Variants of a nanobody designed against FabZ

The target was the 3-hydroxyacyl-[acyl-carrier-protein] dehydratase FabZ from Xanthomonas campestris pv. campestris.

Target sequence: MSHPIYELPIDVNQIQTLIPHRYPFLLIDRVIELDLEAKRIVGQKNVTINEPFFQGHFPTRPVMPGVLIIEALAQAGGVMTQLGLGRDALSKLFYMVKVDNARFNKQVVPGDVLILEVQMKRLIRNMGCYYGEAKVNGEIVASAEVMCAGARE

Starting nanobody (VHH), numbered sequentially along the chain: EVQLVESGGGLVQPGGSLTLSCAASGFTISGFLVAWYRQAPGKKRELVAYIALNTLRLYMKSVKGRFTISRDNAKNSVYLQMNSLRAEDTAVYYCAAIFISAFIFYWGQGTLVTVSS

Folding the sequences together gives this model.
Amino acid sequence: MSHPIYELPIDVNQIQTLIPHRYPFLLIDRVIELDLEAKRIVGQKNVTINEPFFQGHFPTRPVMPGVLIIEALAQAGGVMTQLGLGRDALSKLFYMVKVDNARFNKQVVPGDVLILEVQMKRLIRNMGCYYGEAKVNGEIVASAEVMCAGARE
Amino acid sequence: EVQLVESGGGLVQPGGSLTLSCAASGFTISGFLVAWYRQAPGKKRELVAYIALNTLRLYMKSVKGRFTISRDNAKNSVYLQMNSLRAEDTAVYYCAAIFISAFIFYWGQGTLVTVSS
């Protein structure tokens, strides 16, 4: 059985073949850039008023939770790893195991286009280490170092 | 000595076809992700397609459906079949072998493809 044939930019249907996340926890709409030499991926999430987390965060003032921005960065890192290793969503589960140096510089609100720039720093066995910056209109809104682990072989 | 040697470039008319080959020596290509890049004059080098160890394949949108990447580990080689060639496909094509977990990246020397009437 062969993998799906991927196209860059990668759409959400193809992202779902690479990572197991689904509505309402899939936080990447597209992959718009992939740089294998720099080990960098650029994802995109359009933040809309229809996001389920705005129901509770906050009922009178929608603001994307900062932890979900970090989760989106982790998902982009996972996509990078799967593309680099030739894996699919059915072969490995990903777990976030550590977040370091998280910063939240600006609020993210409905109408924002969130650009997820993630660079792979290390890939050791089933563990990926990433540095991520989330941007809106070219300005950093959040950044973190994220470590994710997949299922053991 | 580690080498990647591209071949199969040349002059072709629009709508024509070419097959590029990337042959590895000094290492076993089956352990590597292999990518084709291209660089047109005055432009940045860009990813065209790659094939991973588990036959995961990725193409840029402008070539999907026209180009096919394949791997023949018995011949220690990777191929790029280019069909329905257009003038904008004119570039030097480079093969790269990537061992992503060790951050190893090997480049070939390039082969010129010219699509012209």

Every structure and every verdict on binding came from prediction, and none from measurement.

(1) Predicted binding after R57I, in CDR2, was far worse than that of the starting design, which remained the incumbent. Arg57 had rested against target Ile5 and formed a main-chain hydrogen bond with target Tyr6. Isoleucine can in principle make the same bond, but the variant could not be placed reliably on the target, so its contacts offered no explanation.

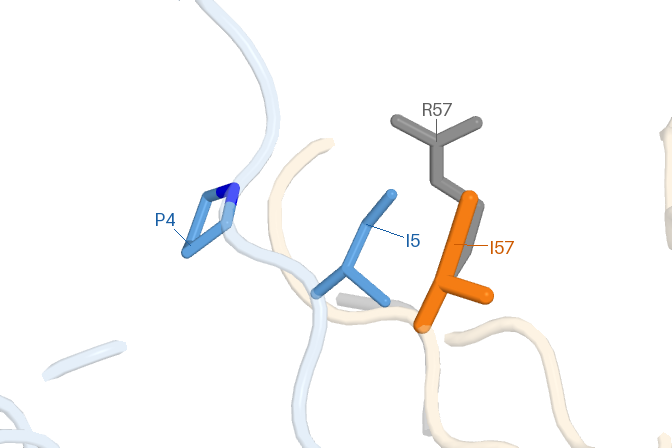
The R57I swap, with the old side chain in gray, the new one in orange and target Pro4 and Ile5 in blue. Each close-up shows one of several predicted models, with close polar atoms joined by dashes; the text follows the consensus of the predictions, so the two can differ.

(2) With F103N in CDR3, the nanobody was expected to bind far worse than the incumbent. Phe103 had lain against target Lys39 and Arg122, whose long aliphatic stems can support an aromatic ring. A small polar amide probably could not replace that packing, although there was no dependable model of the new complex.

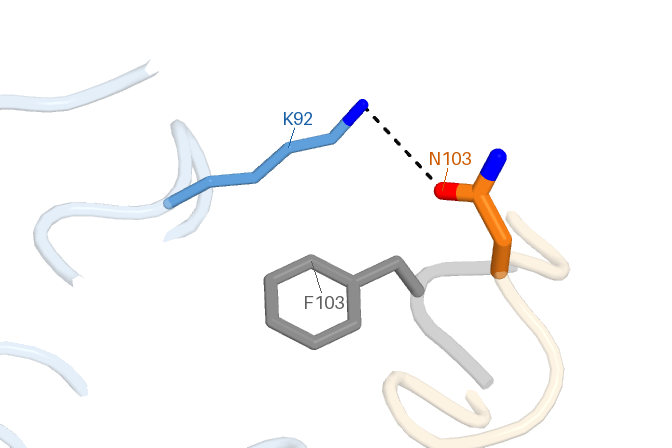
The F103N swap and target Lys92, with the old binder superimposed on the new pose.

(3) The R57F variant, set against the incumbent, was a far weaker predicted binder. An aromatic ring replaced the flexible, charged arginine beside target Ile5. The binding mode became uncertain, leaving open whether that contact or the main-chain bond to target Tyr6 survived.

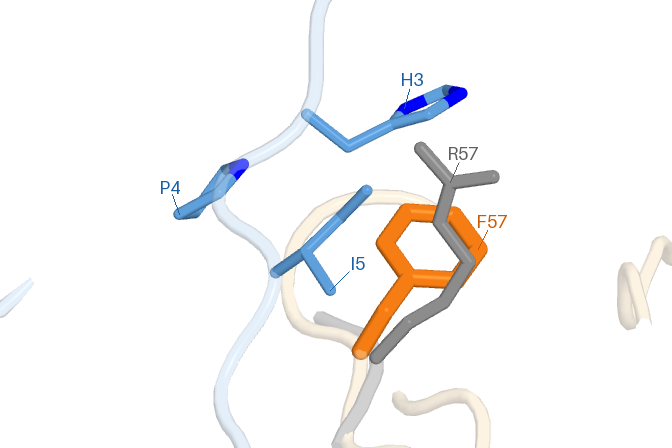
The R57F swap with target His3, Pro4 and Ile5.

(4) Computed binding after F103Y fell far below that of the incumbent. The swap added only a hydroxyl to the ring that had met target Lys39 and Arg122, yet no trustworthy pose emerged. The old contacts did not account for so large an effect in this background.

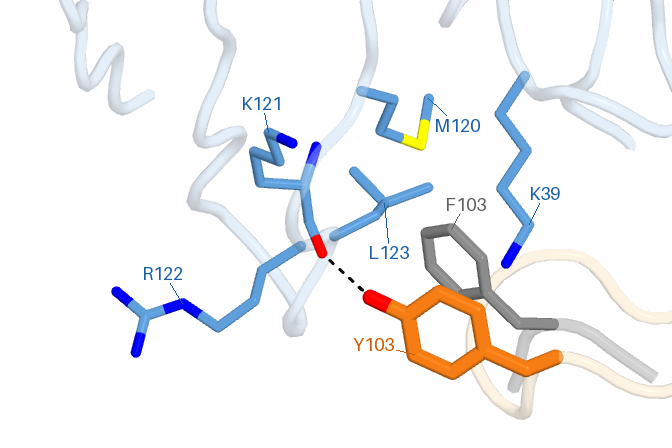
The F103Y swap with target Lys39 and Met120 to Leu123.

(5) With I100N in CDR3, the nanobody was predicted to bind about equally well, and the incumbent was retained. Ile100 had touched target Lys39 and Gly84, whereas Asn100 made no consistent contact. Among other shifts, binder Asn54 lost its hydrogen bond to target Gly86 and binder Arg45 gained a salt bridge with target Glu37. Gains may have offset losses, or isoleucine may have contributed little.

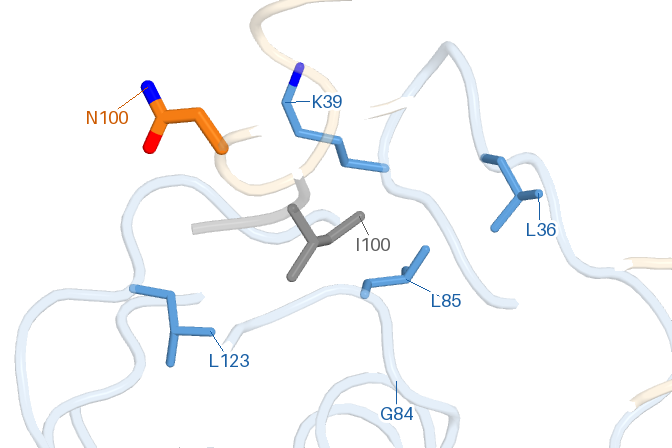
The I100N swap with target Leu36, Lys39, Gly84, Leu85 and Leu123.

(6) The F105S variant, altered in CDR3, was a stronger predicted binder and became the incumbent. Phe105 had leaned on target Leu36 and Glu37; Ser105 stayed against the glutamate and hydrogen-bonded to it. Binder Ile98 shifted from target Leu36 to Glu37, and framework Tyr37 of the binder gained packing and a hydrogen bond with target Asp35. A small hydroxyl side chain plausibly suited this acidic patch better than a bulky nonpolar ring.

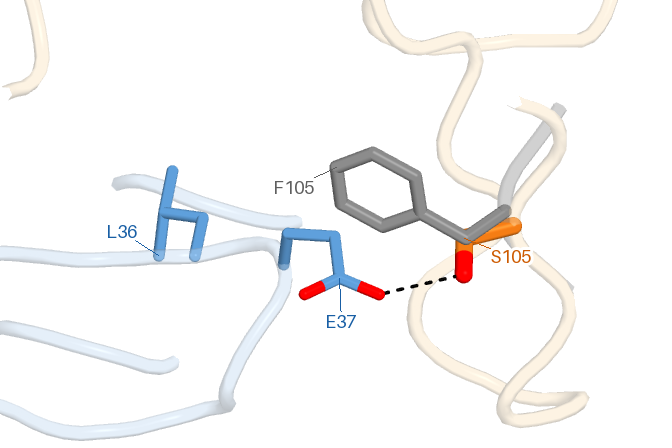
The F105S swap with target Leu36 and Glu37.

(7) Modelled binding after L56I, in CDR2, was on par with that of the incumbent, and the swap was not kept. Both isomers contacted target His3, Tyr6 and Gly86, suggesting that the site tolerated either branching pattern. New salt bridges from binder Arg45 to target Asp35 and Glu37 brought no evident net benefit.

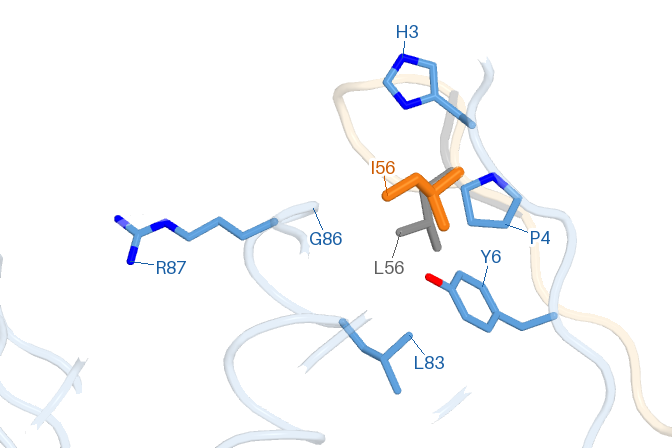
The L56I swap with target His3, Pro4, Tyr6, Leu83, Gly86 and Arg87.

(8) With R57Y, the nanobody was expected to bind worse than the incumbent. Tyr57 preserved both the packing against target Ile5 and the main-chain bond with target Tyr6, so the local contacts did not explain the decline. Elsewhere, binder Ile100 exchanged its contact with target Leu36 for one with target Lys39.

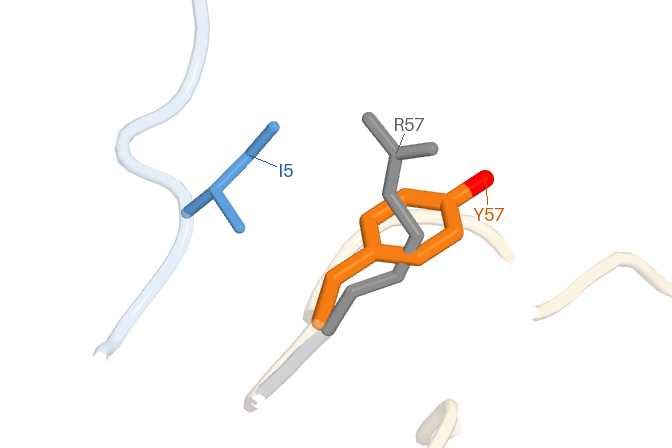
The R57Y swap with target Ile5.

(9) The variant combining R57Y, L58V and F103W was a far weaker predicted binder than the incumbent. Tyr57 added contact with target His3 and a main-chain bond to target Pro4, while Trp103 kept the phenylalanine's partners, by then target Lys39, Met120, Lys121 and Arg122. The shorter Val58 still touched target Tyr6 but no longer reached Ile10, and binder Lys61 lost its main-chain bond with target Leu8. Pairing with the target's N-terminal segment may have suffered, but no single swap could be blamed.

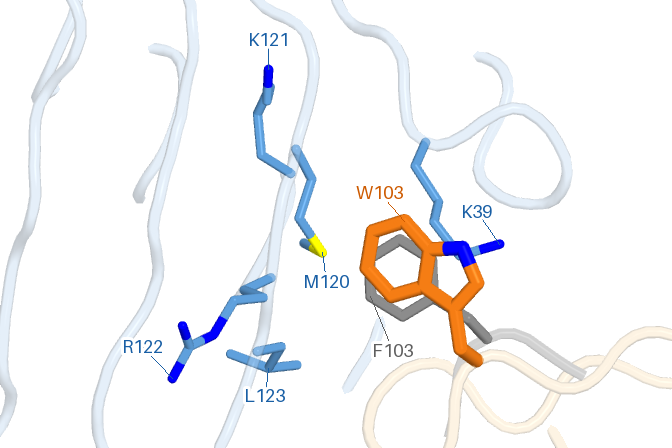
The F103W swap with target Lys39 and Met120 to Leu123.

(10) Predicted binding after Y59M in CDR2, together with I98W and F103E in CDR3, was far worse than that of the incumbent. Met59 kept the main-chain bond to target Tyr6 but lost that to Leu8. Trp98 remained against target Glu37 and added packing and a hydrogen bond with target Leu36. Glu103 merely grazed target Lys121, giving up the ring's broad contact. The losses at 59 and 103 were both plausible causes and were not separated.

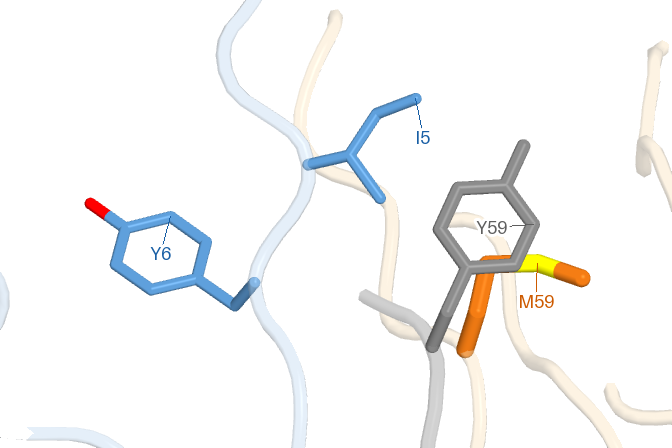
The Y59M swap with target Ile5 and Tyr6.

(11) With N54Y in CDR2, the nanobody was computed to bind about as well as the incumbent, which stayed in place. Asn54 had hydrogen-bonded to target His3 and the backbone of Gly86, whereas Tyr54 found no lasting partner. The neighbouring binder residue Thr55 picked up contact with target Ser2 and a bond to the backbone of target His3, which may have compensated.

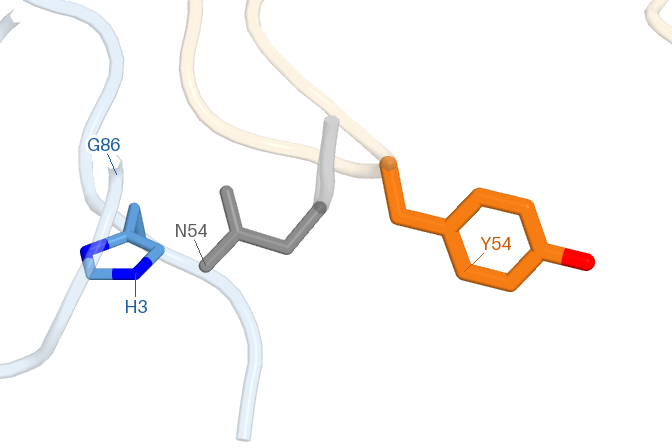
The N54Y swap with target His3 and Gly86.

(12) The variant carrying A52Q, R57F and F103M, set against the incumbent, was a weaker predicted binder. In CDR2, Gln52 hydrogen-bonded to the backbone of target Gly84, where alanine had made no stable contact, and Phe57 reproduced the arginine's contacts. Met103 retained target Lys39 and Arg122 but lost Met120 and Lys121. Reduced coverage of that strand may have mattered, although the individual effects remained unresolved.

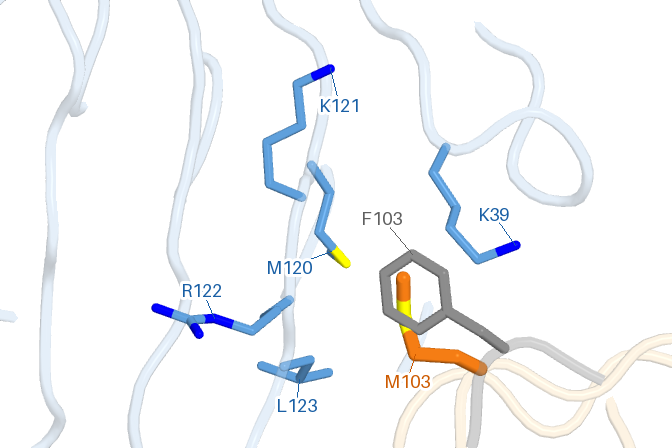
The F103M swap with target Lys39 and Met120 to Leu123.

(13) With I100F, the nanobody was predicted to bind better, and this swap joined F105S in the new incumbent. Ile100 had contacted target Leu36, Gly84 and Met120. Phe100 kept these and extended to target Lys39, Met80, Thr81, Leu85 and Leu123, while binder Phe103 also reached that last leucine. The ring appeared to fill a largely hydrophobic recess between a target helix and strand that isoleucine had only partly occupied, which would also explain why I100N had cost so little.

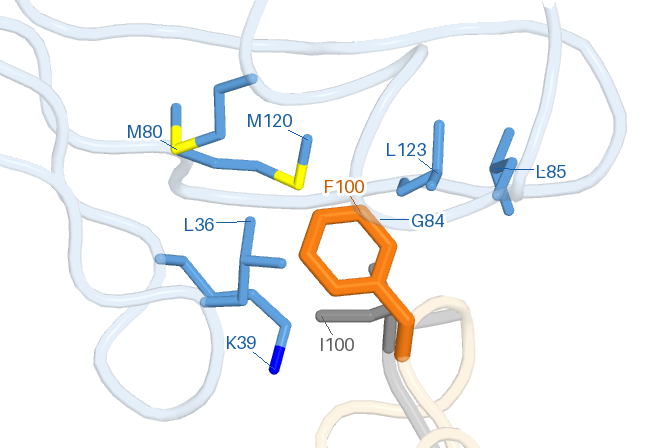
The I100F swap with target Leu36, Lys39, Met80, Gly84, Leu85, Met120 and Leu123.

(14) Modelled binding after N54D was worse than that of the incumbent. Asp54 stayed against target His3 and Gly86 but traded the hydrogen bond to the Gly86 backbone for one to the backbone of target Arg87. Binder Tyr50, Leu58 and Lys61 lost their packing with target Leu83, Ile10 and Glu7, respectively. Because tyrosine had been tolerated here, the added charge or the accompanying shifts seemed likelier causes than removal of the amide.

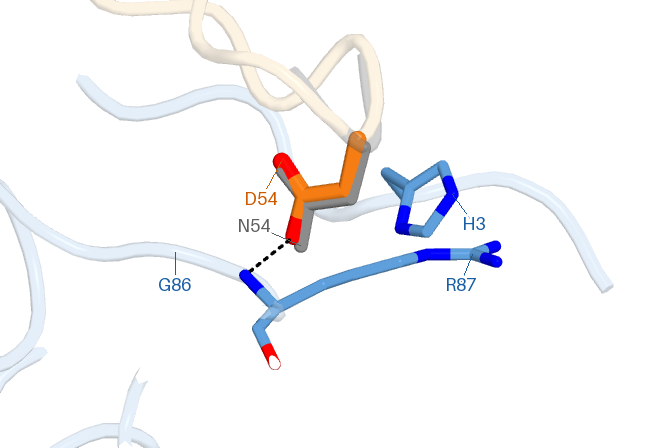
The N54D swap with target His3, Gly86 and Arg87.

(15) The F103Y variant, now made with Phe100 and Ser105 present, was a roughly equivalent predicted binder and did not replace the incumbent. Tyr103 kept contact with target Lys39, Arg122 and Leu123, and exchanged packing against target Met120 and Lys121 for hydrogen bonds to the backbone of Arg122 and Leu123. The contrast with variant 4 suggested that a better-anchored CDR3 could accommodate the hydroxyl.

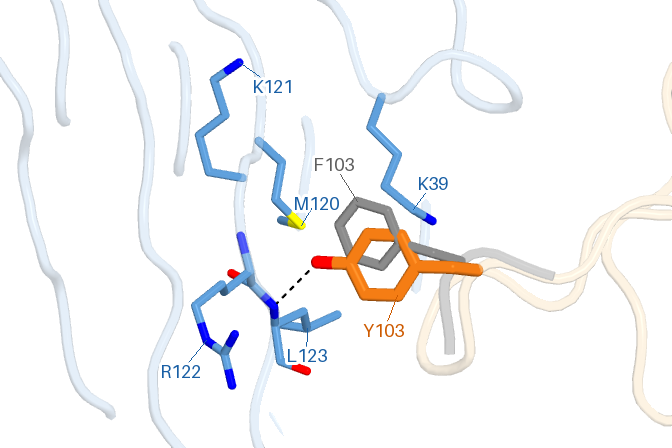
The F103Y swap with target Lys39 and Met120 to Leu123.

(16) With L33G in CDR1, R57I in CDR2 and S101P in CDR3, the nanobody was expected to bind better, and all three swaps entered the incumbent. Gly33 gave up the leucine's contacts with target Leu36 and Gly84. Ile57 lost target Ile5 but kept the main-chain bond with Tyr6. Pro101 settled against target Leu85, which serine had only brushed, and binder Leu47, Tyr50 and Leu56 gained interactions with target Leu34, Gly84 and Leu83, respectively. Proline may have stiffened CDR3 and glycine may have let neighbours repack, but neither was tested alone. R57I, so damaging in variant 1, could have been helpful here or simply outweighed.

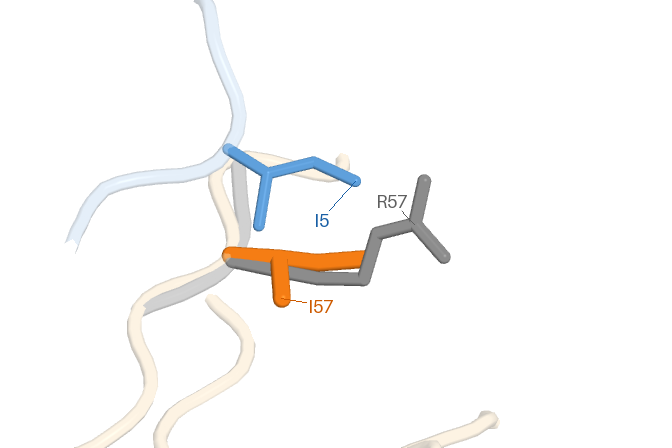
The R57I swap with target Ile5.

(17) The variant combining A52Q, L58Y and P101I was a far weaker predicted binder than the incumbent. Ala52 had lain just within reach of target Leu83 and Gly86, Leu58 against target Tyr6 and Ile10, and Pro101 against target Leu85. Each replacement was larger, so crowding was possible, as was loss of the proline's rigidity. The modelled complex was too uncertain to distinguish these causes.

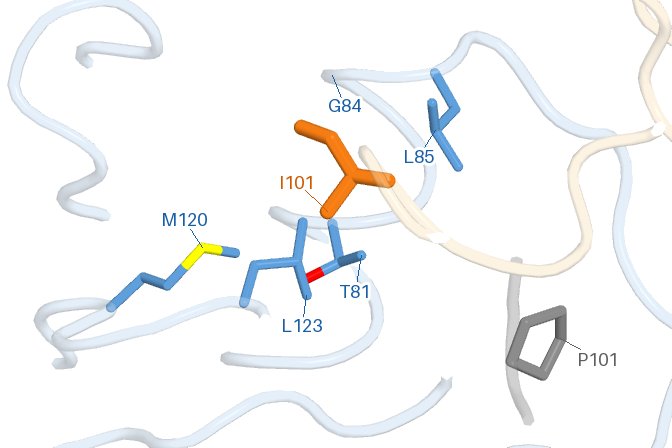
The P101I swap and target Thr81, Gly84, Leu85, Met120 and Leu123, with the old binder superimposed on the new pose.

The best design overall was variant 16, which carried L33G, R57I, I100F, S101P and F105S. Its predicted binding was far better than that of the starting design, and its interface was modelled with confidence.

Final sequence: EVQLVESGGGLVQPGGSLTLSCAASGFTISGFGVAWYRQAPGKKRELVAYIALNTLILYMKSVKGRFTISRDNAKNSVYLQMNSLRAEDTAVYYCAAIFFPAFISYWGQGTLVTVSS

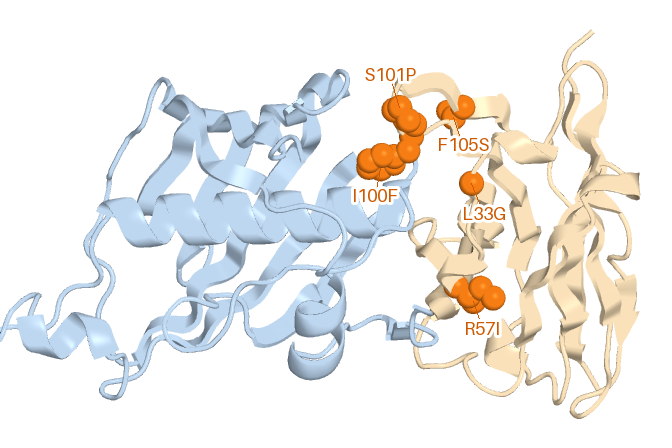
The final complex, with the target in pale blue, the binder in pale orange and the side chains that differ from the start as orange spheres.

Taken together, the predictions favored a CDR3 with a large hydrophobic ring at position 100, between the target helix spanning Met80 to Leu85 and the strand spanning Met120 to Leu123, and a small hydrogen-bond donor at 105, facing target Glu37. These were the only gains traceable to single swaps. At 103 they favored phenylalanine across target Lys39 and the same strand. Tyrosine matched it only in a later background, asparagine fared badly, and tryptophan, glutamate and methionine appeared only in losing combinations. Binder Tyr37, Leu47, Tyr50, Ile98 and Trp107 covered the adjoining target stretch from Leu34 to Glu37.

The other main element of the modelled interface was backbone pairing of binder residues 57, 59 and 61 with target Tyr6 and Leu8. It was flanked by a branched aliphatic residue at binder position 56, a leucine at 58 long enough to reach target Ile10, and a salt bridge from binder Lys64 to target Glu7. Arginine outranked every lone replacement at 57, so Ile57 was supported only together with Gly33 and Pro101. The predictions favored avoiding aromatic residues at 57, aspartate at 54, small polar or acidic residues at 103, and combinations that broke the pairing with target Leu8.